The starting design is an antibody Fv that sits over the C-terminal helix and tail of its target, a helix-turn-helix domain-containing protein from Micrococcaceae.

Target sequence: MDKQDLPVITTQATVLEWLTPTEICHELQIPLQTFYQWRSRGVGPHAYRIGKHLRVSKADFEAWLVLRSDP

Starting Fv: VH: EVQLQQSGAELVRPGASVKLSCKASGYTFTNSAAHWVKQTPVHGLEWIGAIDIKNGEIVYNQKFKGKATLTADISSTTAYMELRSLTSEDSAVYFCISKNVEERSAYWGQGTTLTVSS VL: DIVMTQSPSSLAVSAGEKVTLSCKSSQSLLIKIFKKNLFAWYQQKPGLSPTLLIYWASTRYSGVPDRFTGSGSGTDFTLTITSVQAEDLAVYYCKQGLITQTFGGGTKLEIK

Here is the predicted structure of the unmutated complex.
């Protein structure tokens, strides 16, 4: 067995879920182009670059929605 | 205690500009967004736009682009809305609203009455 | 643009009666990954600022009495007041908040 069998106590306060720009735009019913326009202006939900791909955490998406909509 | 204190009523002439203020207290101003809403008897409540206080991101209702300009001053914990080229159509009550992520709250100011009259 | 259509535009009821207010959105307000609708109900009493009653279609805001219930999903939403009181005299607005925000035209509730 590899590293996954090591006796490590896993303490997870949260479980992160990740979204792609396409998934976000589908949820918001906007063109994908709009998400990338936000990125070029330094705005929109916080995103992480993983290789050539962008990912937005579910928590960061929710925080961004609260400021723009209802709590 | 959260409070949003809006500036007093304004009586102005057509063609002028006015800058309305919304002084915030009782919460962390930079963890919020300031929203503005127009109320008239004819159109009810109309959302004007919002400014994210921390990063300065602004979103406008397309109807109000070019009419309204949103700003904020972090040091005085005050959000502002400037309305330009005033006409009688701009006569309304204007509300500021604070929306906060951590408290999951939405607080409304008391409203500012703007009257544009020749 | 998302259109929010409220009905009825006004109604009058006796204290203690149950009332149901309707709001329809021209497109779905459901955010599937959260299983939540970006939809809210606001109350505006005469001479006062609007106050938040219900967010996410069905979650009561802090301090809102249990007689107020929000329901619905997608495009069709309902506010129910199970035992109307004199203090509930107000205009009730629905609102969508998907990207921009749009209020409905309001429903005026009067108490006989």
């Amino acid at each position: 067995m590899d590293k996954q069998d090591l006796p490590v106590i896993t303490t997870q306060a949260t479980v992160l879920e990740w979204l792609t720009p396409t998934e976000i735009c589908h949820e918001l019913q906007i063109p994908l182009q709009t998400f990338y326009q936000w990125r070029s202006r330094g705005v929109g939900p916080h995103a992480y670059r993983i290789g050539k791909h962008l990912r937005v955490s579910k928590a960061d998406f929710e925080a961004w929605l609260v400021l723009r909509s209802d709590p | 205690e959260v409070q949003l204190q809006q500036s007093g009523a304004e009586l102005v002439r057509p063609g002028a500009s006015v800058k309305l203020s919304c002084k915030a207290s009782g919460y962390t101003f930079t963890n919020s967004a300031a929203h503005w809403v127009k109320q008239t008897p004819v159109h009810g409540l109309e959302w004007i736009g919002a400014i994210d206080i921390k990063n300065g991101e602004i979103v406008y209702n397309q109807k109000f682009k070019g009419k309204a300009t949103l700003t904020a001053d972090i040091s005085s914990t005050t959000a502002y809305m400037e309305l330009r080229s005033l006409t009688s159509e701009d006569s309304a009550v204007y509300f500021c609203i604070s929306k906060n992520v951590e408290e999951r709250s939405a607080y409304w100011g008391q409203g500012t009455t703007l009257t544009v009259s020749s | 643009d998302i259109v929010m259509t409220q009905s009825p535009s006004s109604l009058a009821v006796s204290a203690g009666e149950k009332v149901t207010l309707s709001c329809k959105s021209s497109q779905s307000l459901l955010i599937k990954i959260f299983k939540k609708n970006l939809f809210a109900w606001y109350q505006q009493k005469p001479g006062l600022s609007p106050t938040l009653l219900i967010y996410w279609a069905s979650t009561r805001y802090s301090g809102v009495p249990d007689r107020f219930t929000g329901s619905g999903s997608g495009t069709d939403f309902t506010l129910t007041i199970t035992s109307v009181q004199a203090e509930d005299l107000a205009v009730y607005y629905c609102k969508q908040g998907l990207i921009t925000q749009t209020f409905g035209g309001g429903t005026k509730l009067e108490i006989k």

All structures and binding effects here are computed, and none has been measured in a lab. Numbering runs sequentially along each chain rather than following an antibody scheme.

The target's tail, Ser69 to Pro71, lies between the variable domains, where heavy-chain Lys99 and light-chain Lys95 both form salt bridges with Asp70. Heavy-chain Glu57 pairs with target Arg68, and heavy-chain Arg104 with Glu62. Light-chain CDR-L1 lies against target Glu27 and Phe61, while CDR-L3 covers Leu28, Ile30 and Trp38.

Step 1 is heavy-chain K99I, which is predicted to boost binding. The lysine in CDR-H3 touched target Ser69, hydrogen-bonded to its backbone and paired with Asp70. Isoleucine instead packs against Val66 and Pro71. Light-chain Lys95 still pairs with Asp70 and picks up the Ser69 backbone, so a second lysine may be worth less here than nonpolar contact. This becomes the parent sequence.

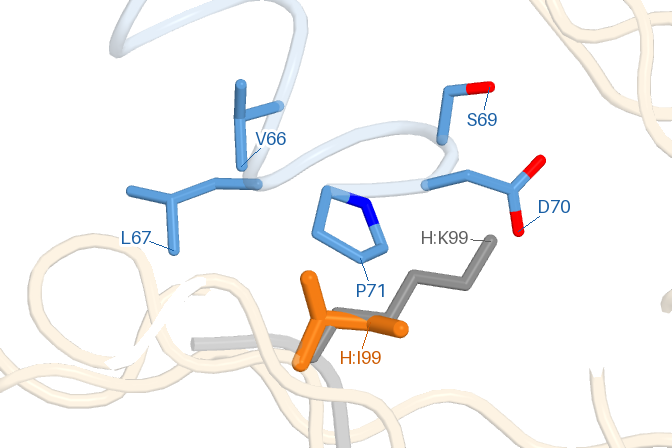
Heavy-chain K99I beside target Val66 and Ser69 to Pro71, with the old side chain gray, the new one orange and target residues blue. Only one of the repeated predictions is pictured each time, with dashes for its possible hydrogen bonds; the description keeps to bonds found in a majority of the models.

Step 2 combines heavy-chain E57K with light-chain I31P/Q101H, and the modelled interface deteriorates sharply. No reliable pose emerges, so only the old contacts can guide us. Lysine would put a positive charge where Glu57 paired with target Arg68. Proline could distort CDR-L1 beside Glu27, and histidine might miss Gln101's hydrogen bond to the Arg68 backbone. Any of these could contribute.

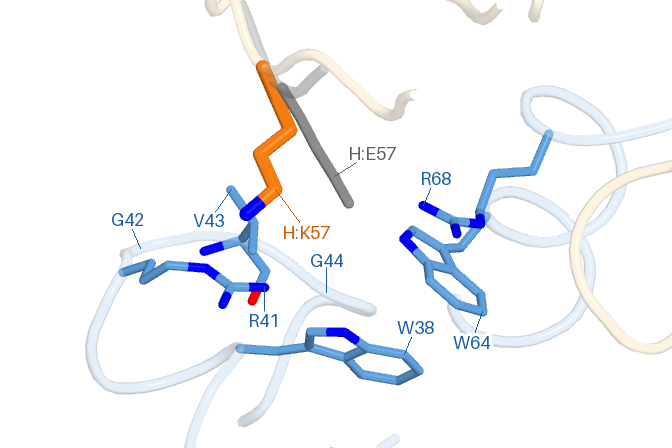
Heavy-chain E57K overlaid on the parent's pose, near target Val43, Gly44, Trp64 and Arg68.

In step 3, heavy-chain S105K plus light-chain Y55K/Q101E makes the modelled interaction much weaker. Glu101 loses the hydrogen bond to the target's Arg68 backbone, plausibly because a carboxylate lacks glutamine's donor group, and it brings negative charge near Asp70. Lys55 still packs against Pro71 and Lys105 only grazes it, as their predecessors did, but heavy-chain Arg104 lets go of that proline.

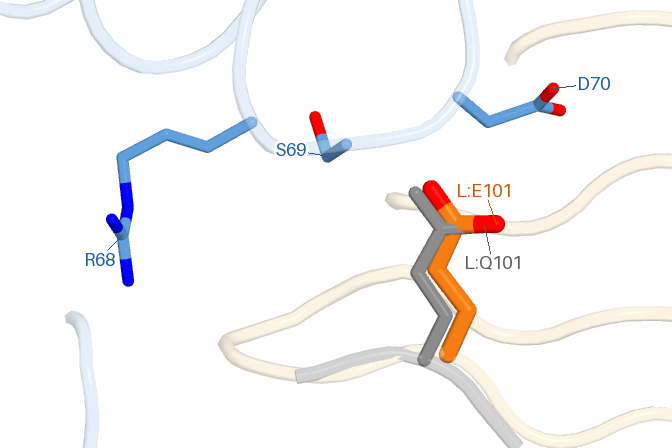
Light-chain Q101E next to target Arg68, Ser69 and Asp70.

Step 4, heavy-chain D52S/S105Y with light-chain K95Y, is predicted to diminish binding greatly, and the complex cannot be placed with confidence. Asp52 and Ser105 had only marginal contact with the target. Lys95 held the Ser69 backbone and supplied the remaining salt bridge to Asp70, which tyrosine cannot make. That makes K95Y my main suspect, though it is not tested alone.

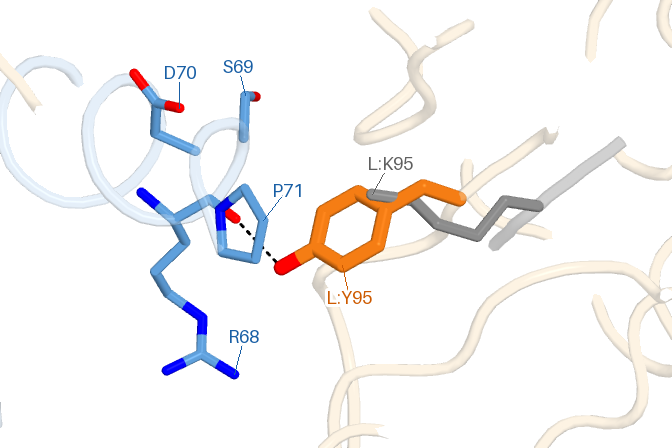
Light-chain K95Y and the target stretch from Arg68 to Pro71.

With heavy-chain I99L/R104H and light-chain K32E in step 5, the modelled interaction gets weaker. Leu99 touches target Ser69 instead of Val66 and Pro71. The shorter, mostly neutral His104 loses arginine's salt bridge to Glu62 and its hold on Pro71. Glu32 keeps the backbone hydrogen bond to Glu27, so the visible losses are in CDR-H3.

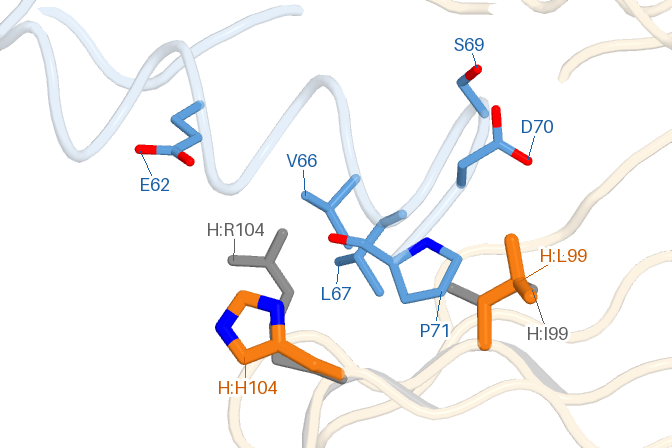
Heavy-chain I99L/R104H among target Glu62, Val66, Ser69 and Pro71.

Step 6 tries heavy-chain A106W alone, and the modelled interface deteriorates. Alanine packed against target Pro71, and tryptophan reaches Asp70 as well. However, heavy-chain Arg104 loses its Glu62 salt bridge and Pro71 packing, and heavy-chain Val101 comes off Val66. The large ring seems to gain contact by displacing its neighbours in CDR-H3.

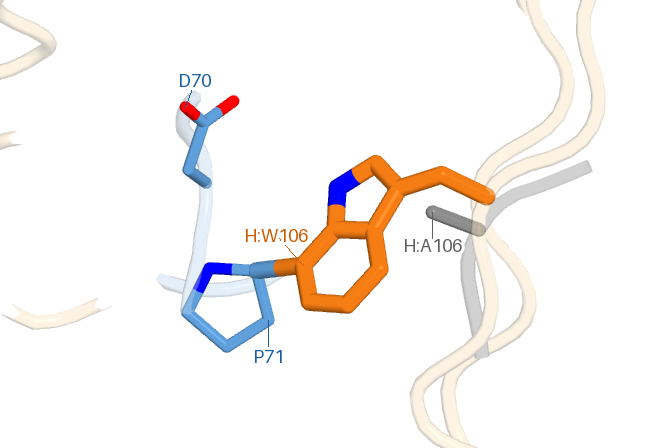
Heavy-chain A106W beside target Asp70 and Pro71.

Light-chain I99M, step 7, leaves predicted binding about the same. Methionine covers target Leu28, Ile30 and Trp38 just as isoleucine does, and the backbone hydrogen bond to Arg68 survives. This hydrophobic patch apparently accepts more than one side-chain shape. The parent sequence keeps isoleucine.

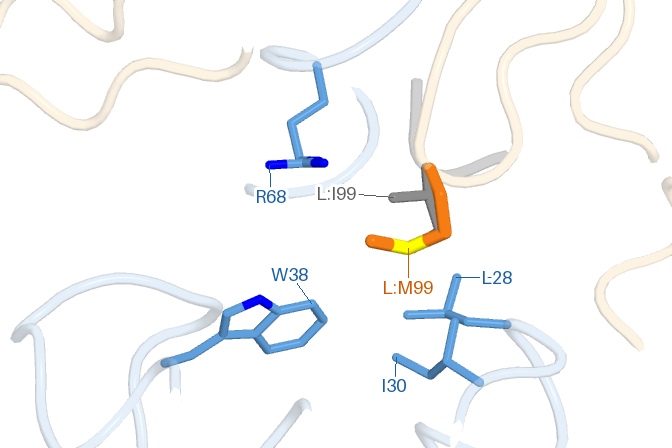
Light-chain I99M with target Leu28, Ile30, Trp38 and Arg68.

Step 8 is heavy-chain S105W, which is predicted to diminish binding. Both serine and tryptophan merely brush target Pro71, so the added bulk buys no real packing. The contacts do not explain the drop, and the parent sequence is still the one from step 1.

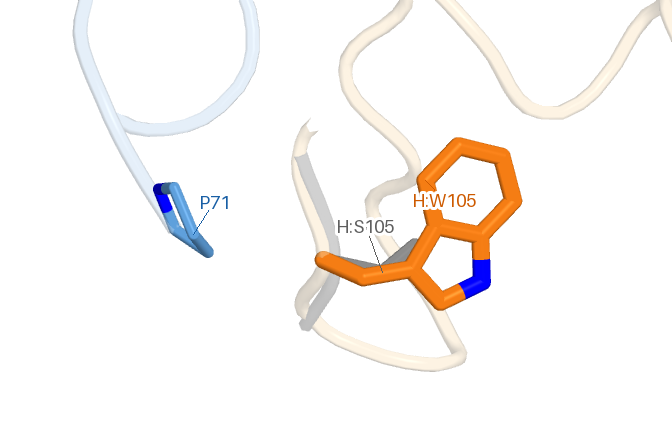
Heavy-chain S105W near target Pro71.

For step 9, light-chain I31T, the modelled interaction gets weaker. Isoleucine packed against target Glu27, which the smaller, more polar threonine hardly reaches. Nearby contacts shift too. Light-chain Ile99 trades Ile30 for Trp64 and loses its backbone bond to Arg68, while light-chain Ile33 and Gly97 gain contact with Lys58 and Ser69, respectively. Ile31 may therefore help seat both light-chain loops.

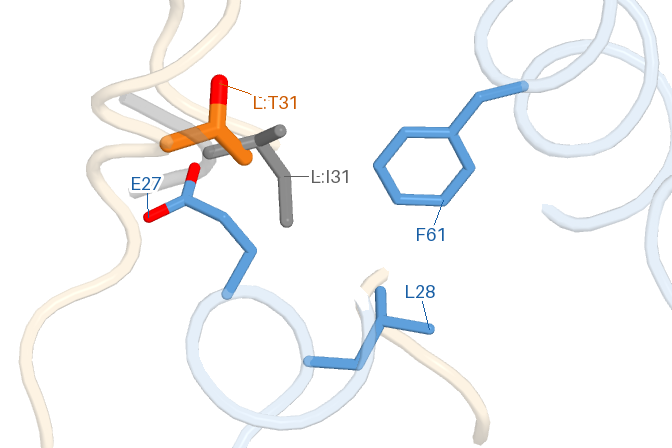
Light-chain I31T alongside target Glu27, Leu28 and Phe61.

Step 10 joins heavy-chain S32W/I99E to light-chain I33V, and predicted binding is greatly diminished. There is no trustworthy pose to inspect. Glutamate would put a negative charge where Ile99 packed against target Val66 and Pro71, close to Asp70. Tryptophan adds bulk where Ser32 skimmed Leu67, and valine shortens a side chain lying on Leu19, Glu27 and Phe61. The charge looks the likeliest problem, but the effects cannot be separated.

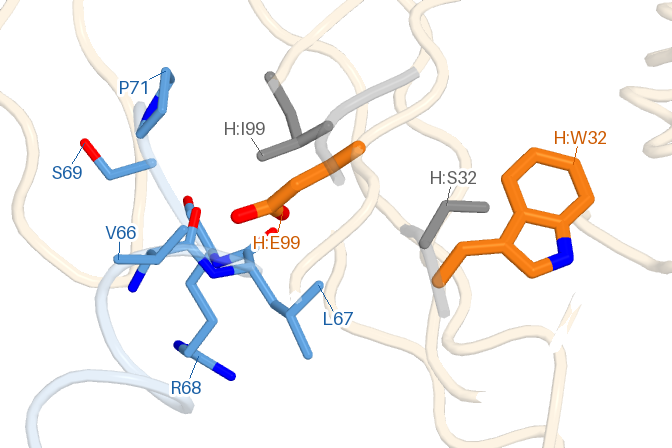
Heavy-chain S32W/I99E superimposed on the parent's pose, with target Val66 to Ser69 and Pro71.

In step 11, heavy-chain V101L with light-chain I33V/I99L, the modelled interface improves. Leu101 keeps valine's contacts with target Ala63, Val66 and Leu67. Val33 still covers Leu19, Glu27 and Phe61, and now packs against Lys58 in place of a backbone hydrogen bond to it. Leu99 stays on Leu28, Ile30 and Trp38. A subtly better hydrophobic fit is plausible, although no single change can take the credit. All three enter the parent sequence.

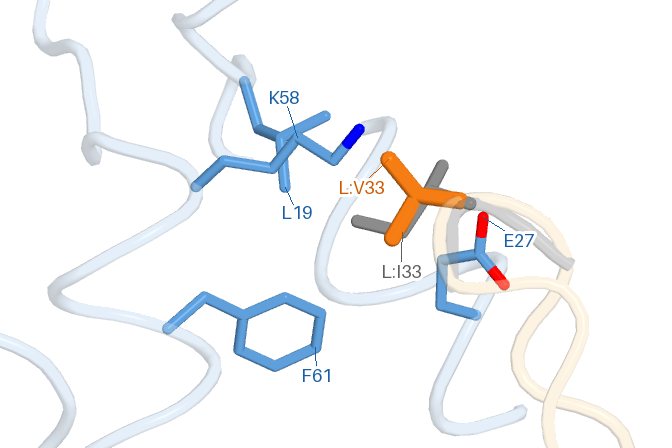
Light-chain I33V against target Leu19, Glu27, Lys58 and Phe61.

Step 12 makes the light-chain change Q101N, and the modelled interaction gets stronger. Asparagine hydrogen-bonds to the target's Arg68 backbone just as glutamine did, so the contacts alone do not account for the gain. A shorter amide may make that bond with less flexibility to lose. Asn101 joins the parent sequence.

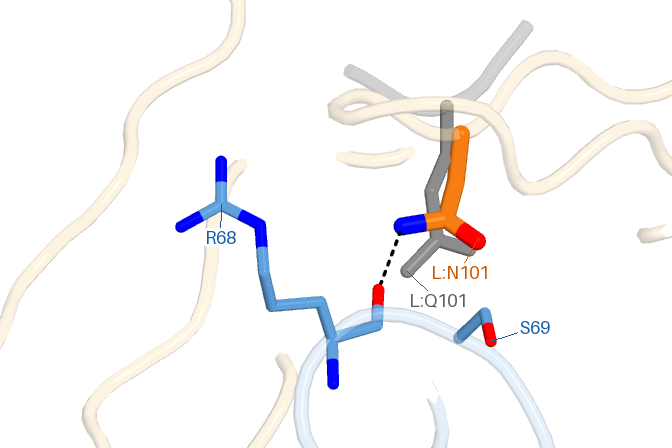
Light-chain Q101N beside target Arg68 and Ser69.

With heavy-chain A106I in step 13, the modelled interaction is essentially unchanged. Isoleucine packs against target Pro71 as alanine does. Taken with step 6, this suggests room for a medium aliphatic side chain, though not for tryptophan. Alanine stays.

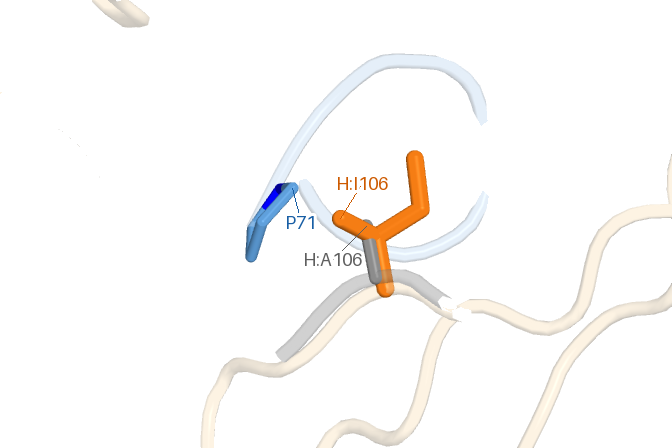
Heavy-chain A106I next to target Pro71.

Step 14, light-chain G97Y, is predicted to diminish binding severely. Glycine scarcely touched target Ser69, whereas tyrosine packs against Ser69 and Asp70. Light-chain Tyr42 and Trp56 also gain packing on the tail, but heavy-chain Ile99 and Arg104 both lose Pro71. The ring probably takes up space the tail needs to settle against CDR-H3.

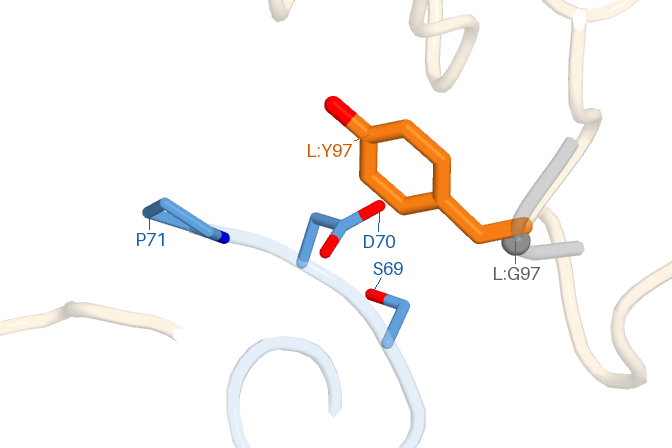
Light-chain G97Y with target Ser69, Asp70 and Pro71.

Under step 15's heavy-chain E57T/V59F/L101K, the modelled interface deteriorates. Thr57 keeps target Val43 and finds the Gly42 backbone, but gives up the Arg68 salt bridge and the hydrogen bonds to Gly44 and Trp64. Phe59 extends valine's Arg68 contact to Val43 and Trp64. Lys101 leaves Ala63 and Val66 for Leu67. Elsewhere, light-chain Leu99 loses Leu28 and Trp38, and heavy-chain Lys65 comes near the like-charged Arg41. The new packing apparently cannot offset all this.

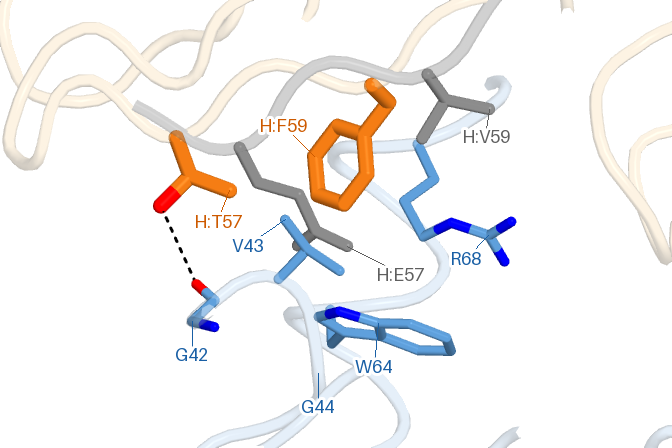
Heavy-chain E57T/V59F near target Gly42 to Gly44, Trp64 and Arg68.

Step 16 pairs heavy-chain S105G with light-chain I31L/V33A, and the modelled interaction gets far weaker. Ala33 keeps its backbone hydrogen bonds and touches target Glu27, but no longer packs against Leu19, Lys58 or Phe61. Leu31 still rests on Glu27. Gly105, like serine, only grazes Pro71, yet heavy-chain Ile99, Arg104 and Ala106 all lose their packing on that proline, even as light-chain Trp56 gains some. Thinner CDR-L1 packing and a looser CDR-H3 could both contribute.

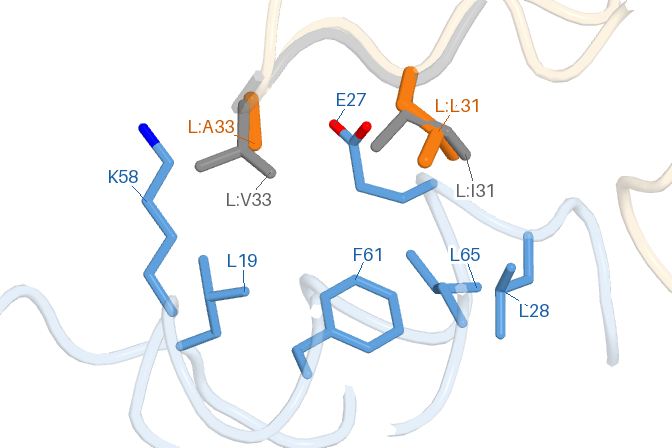
Light-chain I31L/V33A among target Leu19, Glu27, Lys58 and Phe61.

The best design overall is the parent sequence from step 12, carrying heavy-chain K99I/V101L and light-chain I33V/I99L/Q101N. Its interface is modelled with confidence, and it is predicted to bind far better than the starting design.

Final Fv: VH: EVQLQQSGAELVRPGASVKLSCKASGYTFTNSAAHWVKQTPVHGLEWIGAIDIKNGEIVYNQKFKGKATLTADISSTTAYMELRSLTSEDSAVYFCISINLEERSAYWGQGTTLTVSS VL: DIVMTQSPSSLAVSAGEKVTLSCKSSQSLLIKVFKKNLFAWYQQKPGLSPTLLIYWASTRYSGVPDRFTGSGSGTDFTLTITSVQAEDLAVYYCKQGLLTNTFGGGTKLEIK

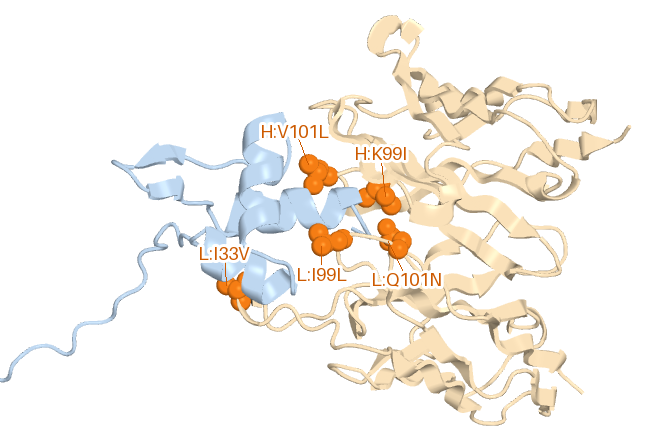
The whole final complex, with the target pale blue, the binder pale orange and side chains that differ from the start as orange spheres.

For this target, the predictions favor a binder that holds the C-terminal tail without crowding it. Target Val66 and Pro71 suit a nonpolar residue at heavy-chain 99, with isoleucine the best tried. Polar partners appear to belong at light-chain Lys95 for Asp70, heavy-chain Glu57 for Arg68 and heavy-chain Arg104 for Glu62, although these were only replaced in combinations. The Arg68 backbone suits a neutral amide at light-chain 101, preferably asparagine.

Elsewhere, the models favor moderately sized aliphatic side chains: heavy-chain Leu101 on target Ala63 and Val66, light-chain Ile31 on Glu27, light-chain Val33 on Leu19 and Phe61, and light-chain Leu99 on Leu28, Ile30 and Trp38. They argue against large aromatics at light-chain 97 and heavy-chain 105 or 106, and against threonine at light-chain 31. More tentatively, they disfavor acidic residues near Asp70 and alanine at light-chain 33. Extra contact is not predicted to pay when it pulls CDR-H3 off Pro71.